# Mutational analysis of a minibinder against Csa5

The target is the type I-A CRISPR-associated protein Csa5 from Thermofilaceae.

Target sequence: MDKGTRTRNLARVLAILNVEQGSYTYIDKLSQAVSRDLALYYIREALRDYHSLVNRGFQSEEAKKTSEYVIFSELESEIELIRSIQDPVKLREELSMIAAQALAESGRLLYLEEKKATNSEKSGE

Starting binder sequence: SRLTLEERVRILFEGGEEVADGAYDREYLERQYEGAMHVIKTAPNDKLKVALARSLAEKAERLLNA

Folding the sequences together gives this model.
């Protein structure tokens, strides 16, 4: 069983923050969090930053509400999964996996942006 | 030339067809592998990032070949 699929949306939120803010702060903090309470604190901080980012950055109020509703309803169950992990070794493994998935998701976005820029240069020059 | 915030959200969240707990879809694993390899290529001297990315890339590769 691979627990990474159960926390996929948390990884995506962290990846969006990484690309938009140009830093790996929440990814690094989550990968190194030594307790459930600290990890949940970082997750709450990340979600607050993400909500603020979406509110400023989306063009359509309808798209904004739809995106927020879908993301946060699924995120509640992912946060409860983390809160429910009793074994500290398993908790650390899950947090490391979320951080790794977030890192990979951000790498995917950066790769696609490089390809988009390359294709524009070929057509325009 | 840069992706907008809405495009970035769409790319990450629309590509995630959900699977039951413990299952992966192949497209998701391929994206994870591609992204992890890009991190290794572009930040090879960042030991923490390389370690995280390599671990995920190896897991994705095993699952894709299982």
């Amino acid at each position: 069983m691979d627990k990474g699929t159960r926390t996929r949306n948390l990884a995506r939120v962290l990846a969006i923050l990484n690309v938009e803010q140009g830093s790996y702060t929440y990814i690094d903090k989550l990968s190194q969090a030594v307790s459930r309470d600290l990890a949940l604190y970082y997750i709450r901080e990340a979600l607050r930053d993400y909500h603020s980012l979406v509110n400023r950055g989306f063009q359509s109020e309808e798209a904004k509400k739809t995106s927020e509703y879908v993301i946060f309803s699924e995120l509640e169950s992912e946060i409860e999964l983390i809160r429910s992990i009793q074994d500290p070794v398993k908790l650390r493994e899950e947090l490391s996996m979320i951080a790794a998935q977030a890192l990979a998701e951000s790498g995917r976005l950066l790769y696609l942006e490089e390809k988009k820029a390359t294709n524009s240069e070929k057509s325009g020059e | 030339s840069r992706l907008t915030l809405e495009e970035r959200v769409r790319i990450l969240f629309e590509g995630g067809e959900e699977v039951a707990d413990g299952a992966y879809d192949r497209e998701y694993l391929e994206r994870q592998y591609e992204g992890a390899m890009h991190v290794i290529k572009t930040a090879p001297n960042d030991k923490l990032k390389v370690a995280l990315a390599r671990s995920l890339a190896e897991k994705a590769e095993r699952l894709l070949n299982a």

Every structure here is computed, and every statement about binding is inferred from those structures without any measurement.

1. The variant changes the binder's glutamate 18 to lysine and alanine 36 to arginine. Loop residue Glu18 only grazes target Arg8, and Ala36, in helix 2, lies just within reach of target Ala104. The pair greatly underperforms the starting design in silico, with no reliable placement on the target. Added positive charge may suit this arginine-rich face poorly, or position 36 may lack room.

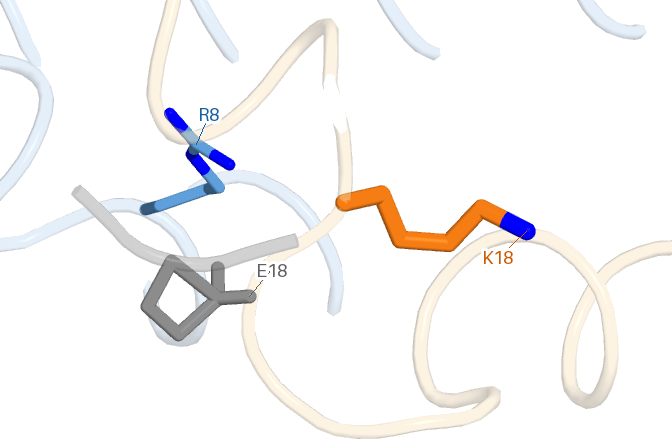
Glutamate 18 to lysine near target Arg8, overlaid on the earlier pose, with the old side chain gray, the new one orange and target residues blue. Only one of the repeated predictions is pictured each time, with dashes for its possible hydrogen bonds; a bond that most other predictions lack is treated as absent in the text.

2. Binder tyrosine 24 goes to methionine and arginine 31 to tyrosine. Tyr24, in a loop, rests on target Asp2, while Arg31, in helix 2, lies against the like-charged target Arg108. The modelled interaction gets much weaker, and the binding mode becomes uncertain. Removing an apparent repulsion might have helped, so the original contacts do not explain the loss.

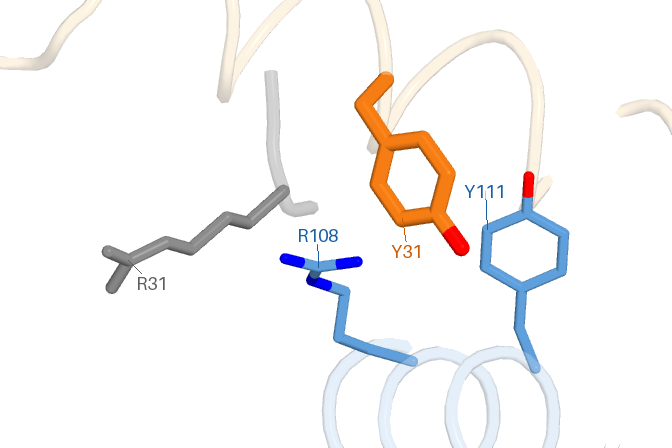
Arginine 31 to tyrosine, overlaid on the earlier pose beside target Arg108 and Tyr111.

3. In binder helix 3, lysine 49 becomes alanine and leucine 56 becomes methionine. Lys49 touches target Tyr24 and Leu103, and Leu56 covers target Ala100 and Gln101. The mutations are predicted to be highly damaging, and no dependable complex emerges. Alanine lacks lysine's reach and methionine is more flexible than leucine, so either could loosen the packing.

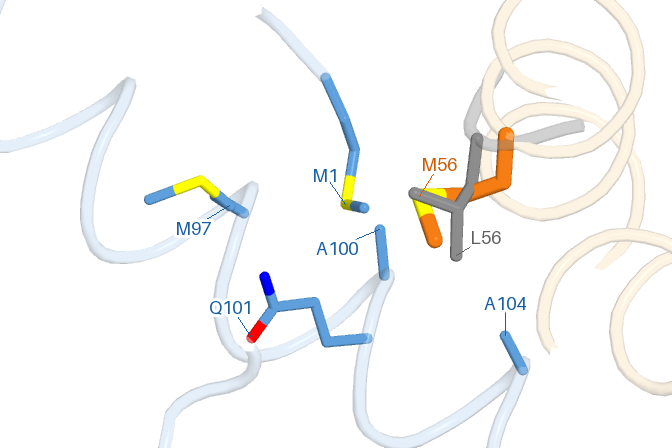
Leucine 56 to methionine near target Met97, Ala100, Gln101 and Ala104.

4. This variant takes binder tyrosine 28 to phenylalanine and leucine 52 to arginine. Tyr28, in helix 2, meets target Arg8; Leu52, in helix 3, sits on target Ala100 and Leu103. Binding is predicted to weaken sharply, with the binder's position unresolved. A charge on that nonpolar patch is a plausible cause, although the lost tyrosine hydroxyl may also matter.

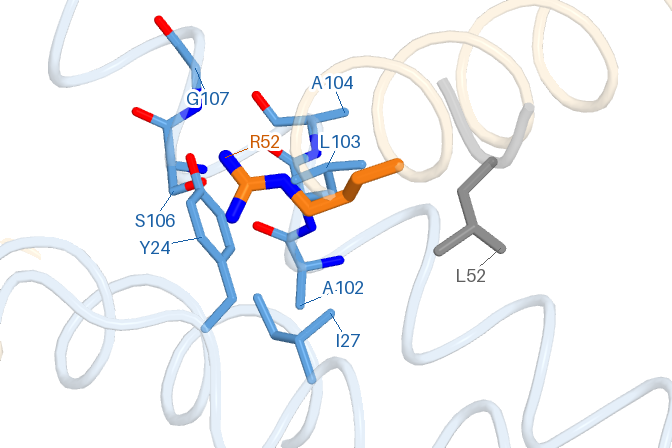
Leucine 52 to arginine, overlaid on the earlier pose near target Tyr24, Ile27 and Leu103.

5. The binder mutations are glutamate 6 to valine and alanine 36 to histidine. Glu6, in helix 1, contacts target Phe58 and Gln59 and hydrogen-bonds to the latter's backbone, while Ala36 skims target Ala104. The variant underperforms by a wide margin in silico and finds no convincing pose. Valine's side chain cannot hydrogen-bond, and histidine, like arginine before it, may crowd position 36.

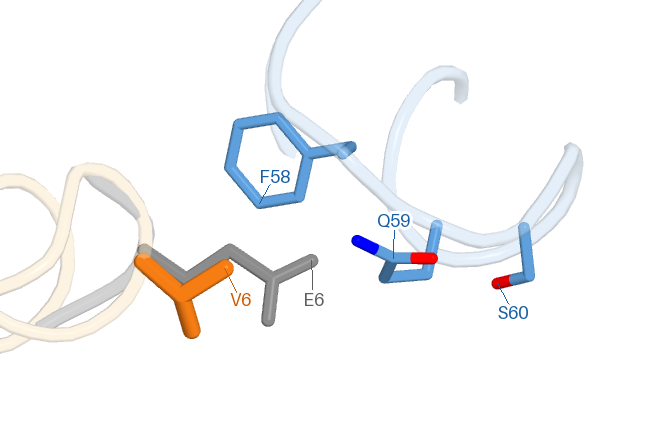
Glutamate 6 to valine beside target Phe58, Gln59 and Ser60.

6. Binder leucine 56 is changed to alanine and lysine 59 to tyrosine. These helix 3 residues lie on target Ala100 and Gln101, and on target Met97, respectively. A much weaker modelled interaction follows, without a trustworthy arrangement of the chains. Both replacements of Leu56 accompany losses, suggesting that its shape matters, though neither is tested alone.

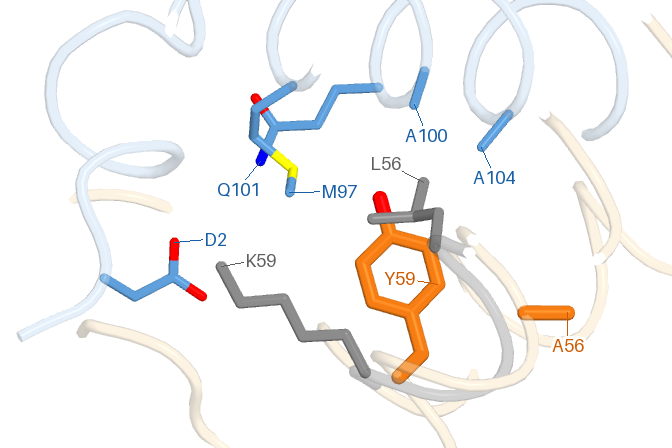
Leucine 56 to alanine and lysine 59 to tyrosine, overlaid on the earlier pose near target Met97, Ala100 and Gln101.

7. In binder helix 2, glutamine 32 becomes glutamate and valine 39 becomes isoleucine. Gln32 touches target Gln101 and hydrogen-bonds to target Glu105; Val39 meets target Leu103. Despite their small size, the changes are predicted to be severely damaging, and the docking becomes unreliable. Glutamate probably replaces a hydrogen-bond donor with a charge that Glu105 repels, though the larger isoleucine could contribute.

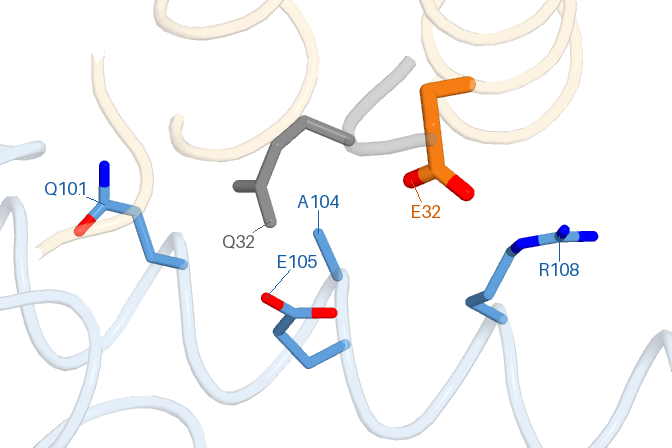
Glutamine 32 to glutamate, overlaid on the earlier pose near target Gln101, Glu105 and Arg108.

8. The variant combines binder glutamate 34 to aspartate with lysine 49 to tryptophan. Glu34, in helix 2, forms a salt bridge with target Arg108 and leans on target Tyr111, while Lys49 touches target Tyr24 and Leu103. It falls far below the starting design in silico, with no well-defined complex. Aspartate may be too short for the bridge, and tryptophan too bulky for lysine's place.

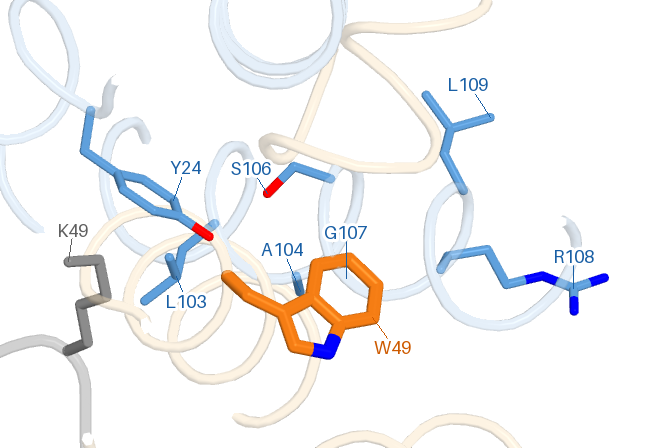
Lysine 49 to tryptophan, overlaid on the earlier pose near target Tyr24, Leu103 and Gly107.

9. Binder leucine 5 goes to methionine and alanine 53 to asparagine. Leu5, in helix 1, nestles among target Glu20, Leu53, Gly57 and Phe58; Ala53, in helix 3, brushes target Leu103. The pair is predicted to weaken binding greatly and leaves the pose in doubt. The pocket may prefer leucine's branched shape, or the polar asparagine may sit badly beside Leu103.

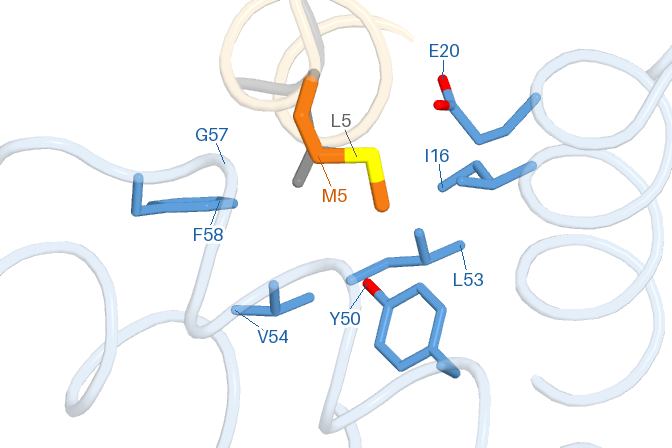
Leucine 5 to methionine among target Ile16, Glu20, Leu53, Gly57 and Phe58.

10. Binder arginine 8 becomes lysine and glutamate 17 becomes leucine. Arg8, in helix 1, lies against target Val19, Glu20 and Leu109 and forms salt bridges with target Glu20 and Glu113. Loop residue Glu17 grazes target Arg8. The variant outperforms the starting design in silico and becomes the working design. Lys8 keeps the bridges and the packing on Val19 and Leu109, while Leu17 lightly touches target Arg12 and Glu74. Lysine's slimmer tip or the removal of an acid near Glu74 may help, but the contacts do not settle which.

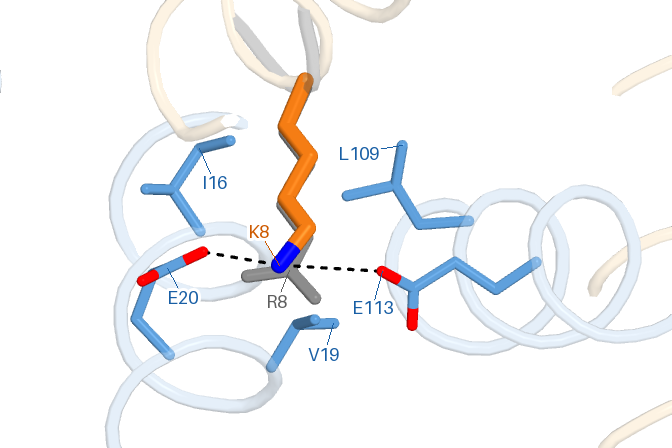
Arginine 8 to lysine among target Val19, Glu20, Leu109 and Glu113.

11. The binder mutations are tyrosine 24 to methionine and histidine 38 to tyrosine. In the working design, Tyr24 touches target Gly4, while His38, in helix 2, lies on target Gly107, Leu110 and Tyr111 and hydrogen-bonds to target Glu114. The modelled interaction gets stronger, and both mutations are carried forward. Met24 has no persistent target contact; Tyr38 keeps histidine's contacts and also packs against Glu114. The larger ring may cover this surface better, although its effect is not isolated. Met24's acceptance here casts suspicion on Tyr31 in variant 2, albeit in a different background.

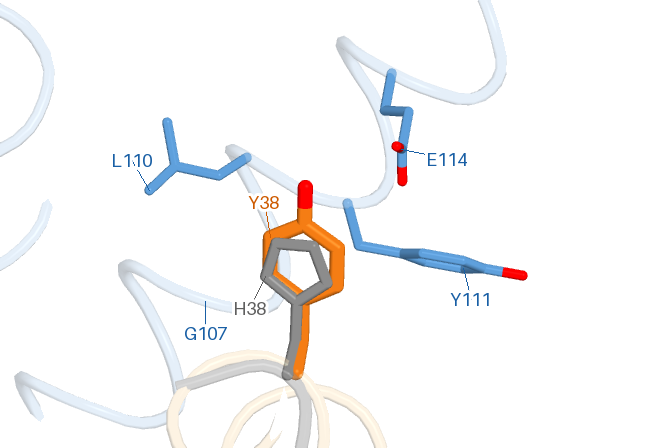
Histidine 38 to tyrosine against target Gly107, Leu110, Tyr111 and Glu114.

12. Binder leucine 12 is changed to isoleucine and valine 39 to alanine. Leu12, in helix 1, contacts target Arg12, Ile16, Glu105 and Leu109, with a backbone hydrogen bond to Arg12; Val39 rests on target Leu103. The combination is predicted to be very damaging, and no credible pose remains. Isoleucine preserves size and hydrophobicity, whereas alanine may leave a gap over Leu103.

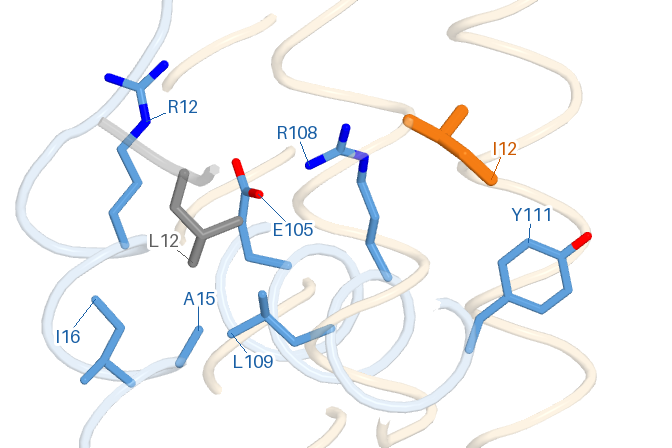
Leucine 12 to isoleucine, overlaid on the earlier pose near target Arg12, Ile16, Glu105 and Leu109.

13. In binder helix 1, valine 9 becomes aspartate and isoleucine 11 becomes valine. Val9 sits against target Ile16 and Phe58, and Ile11 against target Leu109 and Leu112. The variant substantially underperforms the working design in silico. Asp9 keeps valine's neighbours and adds a hydrogen bond to target Tyr50, but Val11 no longer reaches Leu112, and binder Phe13 loses target Ile71. The new bond probably cannot repay the lost packing and the cost of a charge in nonpolar surroundings.

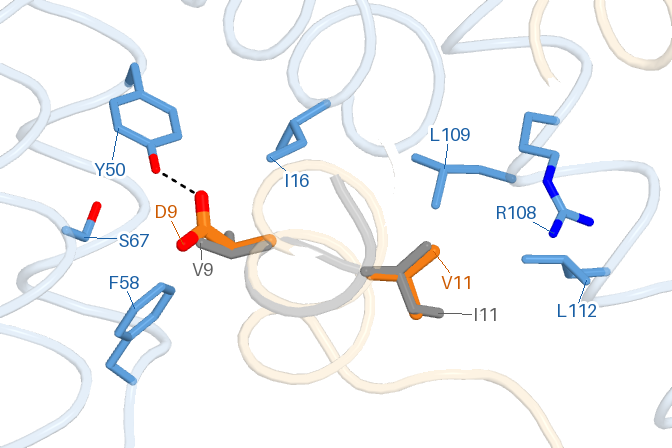
Valine 9 to aspartate and isoleucine 11 to valine near target Ile16, Tyr50, Phe58, Leu109 and Leu112.

14. This variant takes binder leucine 5 to lysine and tyrosine 38 to aspartate. Leu5 fills the site beside target Leu53 and Phe58, while Tyr38 spans target Gly107, Leu110, Tyr111 and Glu114. The modelled interaction becomes far weaker, with no settled binding mode. Lysine would bring charge into a largely nonpolar pocket, and aspartate would give up ring packing while facing the acidic Glu114; either could be responsible.

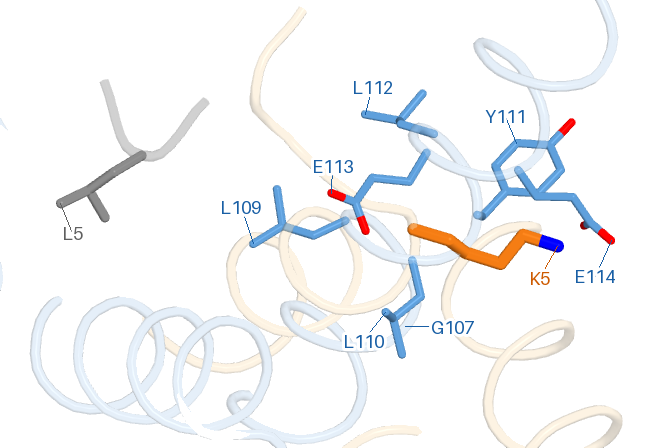
Leucine 5 to lysine, overlaid on the earlier pose, with target Leu109, Leu112 and Glu113 among the residues drawn.

15. Binder leucine 3 goes to asparagine and leucine 52 to lysine. Leu3, in the opening loop, touches target Glu113 and makes a backbone hydrogen bond with it; Leu52 covers target Ala100 and Leu103. Binding is predicted to weaken considerably. Asn3 retains leucine's contacts and gains a hydrogen bond to target Lys116, whereas Lys52 keeps Leu103 but loses Ala100. Together with the arginine in variant 4, this suggests that position 52 needs a nonpolar side chain.

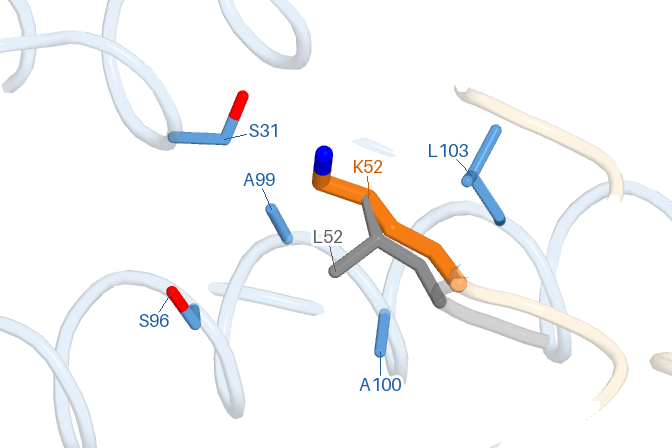
Leucine 52 to lysine near target Ser96, Ala99, Ala100 and Leu103.

16. The binder's arginine 2 becomes tyrosine and phenylalanine 13 becomes isoleucine. Arg2, in the opening loop, forms a salt bridge with target Glu113, and Phe13, in helix 1, lies among target Asn9, Arg12 and Ile71. The pair is predicted to be strongly damaging and cannot be placed with confidence. Losing the charge pair, the broad aromatic surface or both could account for this.

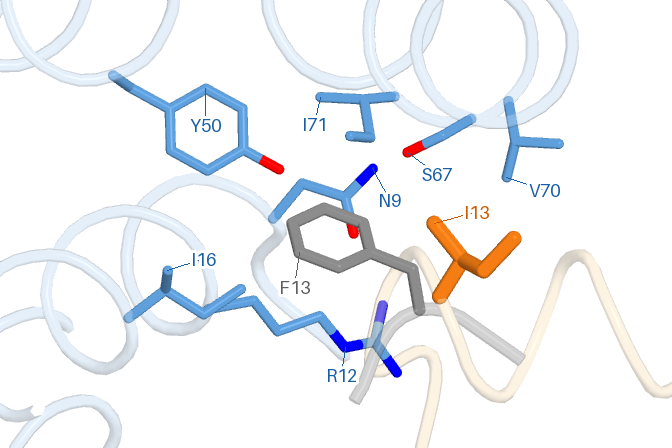
Phenylalanine 13 to isoleucine, overlaid on the earlier pose near target Asn9, Arg12, Ile16 and Ile71.

17. The variant pairs binder leucine 12 to isoleucine with alanine 43 to leucine. Leu12 lies among target Arg12, Ile16, Glu105 and Leu109, and loop residue Ala43 has no regular target partner. The mutations are predicted to be advantageous, and both enter the working design. Ile12 preserves leucine's contacts, including the backbone hydrogen bond. Leu43 reaches target Tyr24, and binder Met24 now touches target Thr7. The added packing may explain the gain, and Ile12's acceptance points to Ala39 as the likely problem in variant 12.

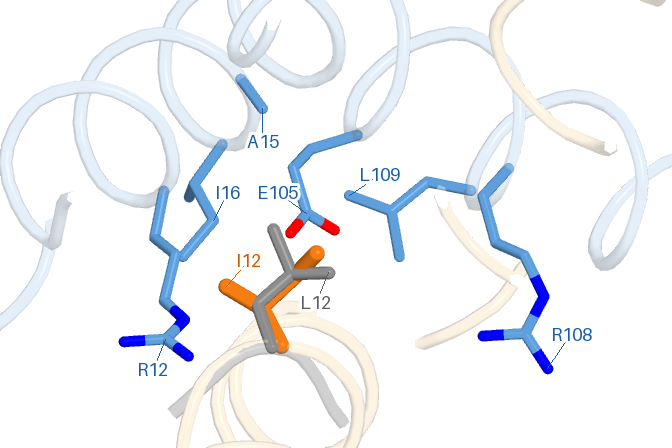
Leucine 12 to isoleucine among target Arg12, Ile16, Glu105 and Leu109.

18. Binder valine 9 is changed to tyrosine and glutamate 18 to aspartate. Val9 contacts target Ile16 and Phe58, while Glu18 has no lasting contact with the target. The variant heavily underperforms the working design in silico. Neither new residue holds a target contact. Binder Glu6 also loses its hydrogen bond to the target's Gln59 backbone, and binder Met24 and Leu63 part from target Thr7 and Gly4, respectively. Tyrosine is probably too large for valine's site and displaces the binder.

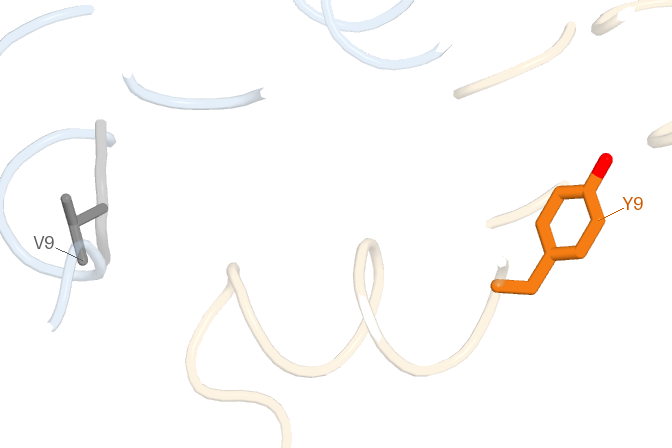
Valine 9 to tyrosine, with the old binder overlaid on the new pose and no target residue near enough to draw.

The best design is variant 17, which carries Lys8, Ile12, Leu17, Met24, Tyr38 and Leu43. It far outperforms the starting design in silico, and its interface is predicted with confidence.

Final binder sequence: SRLTLEEKVRIIFEGGLEVADGAMDREYLERQYEGAMYVIKTLPNDKLKVALARSLAEKAERLLNA

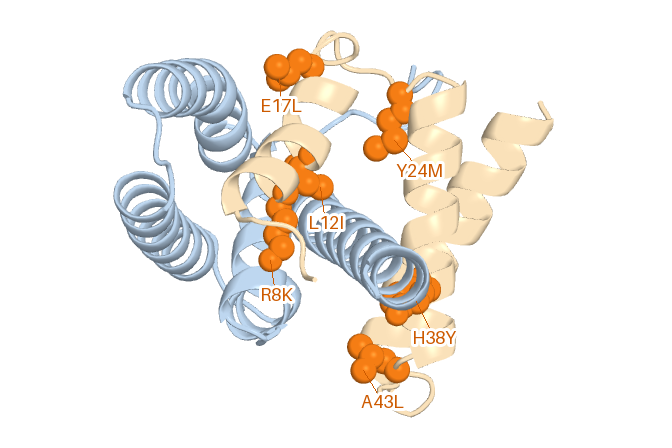
The final complex, with the target pale blue, the binder pale orange and side chains that differ from the start shown as orange spheres.

Because every variant carries a pair of mutations, preferences at single positions remain inferences. Along binder helix 1, the predictions favor closely fitting nonpolar side chains: leucine at 5 by target Leu53 and Phe58, valine at 9 by target Ile16 and Phe58, isoleucine at 11 on target Leu109 and Leu112, isoleucine or leucine at 12 by target Ile16 and Leu109, and phenylalanine at 13 reaching target Ile71. A second patch, around target Tyr24, Ala100 and Leu103, suits binder Val39, Leu43, Leu52, Leu56 and the long chain of Lys49. Position 38 favors a ring that lies on target Leu110 and Tyr111 while hydrogen-bonding to target Glu114.

Around this packing, the predictions favor complementary polar groups. Binder Arg2 and Lys8 pair with target Glu113, and Lys8 also with target Glu20. Binder Glu7 and Glu34 pair with target Lys116 and Arg108, respectively, and binder Glu6 bonds to the target's Gln59 backbone. Target Glu105 is met by binder Tyr28, Gln32 and Arg31, the last forming a salt bridge despite the target arginines nearby.

The predictions argue against charges at binder positions 5, 9 and 52, acids facing target Glu105 or Glu114, bulky residues at binder positions 9 and 36, and trimming side chains that cover the nonpolar patches. In these models, an extra hydrogen bond does not rescue a variant that gives up packing.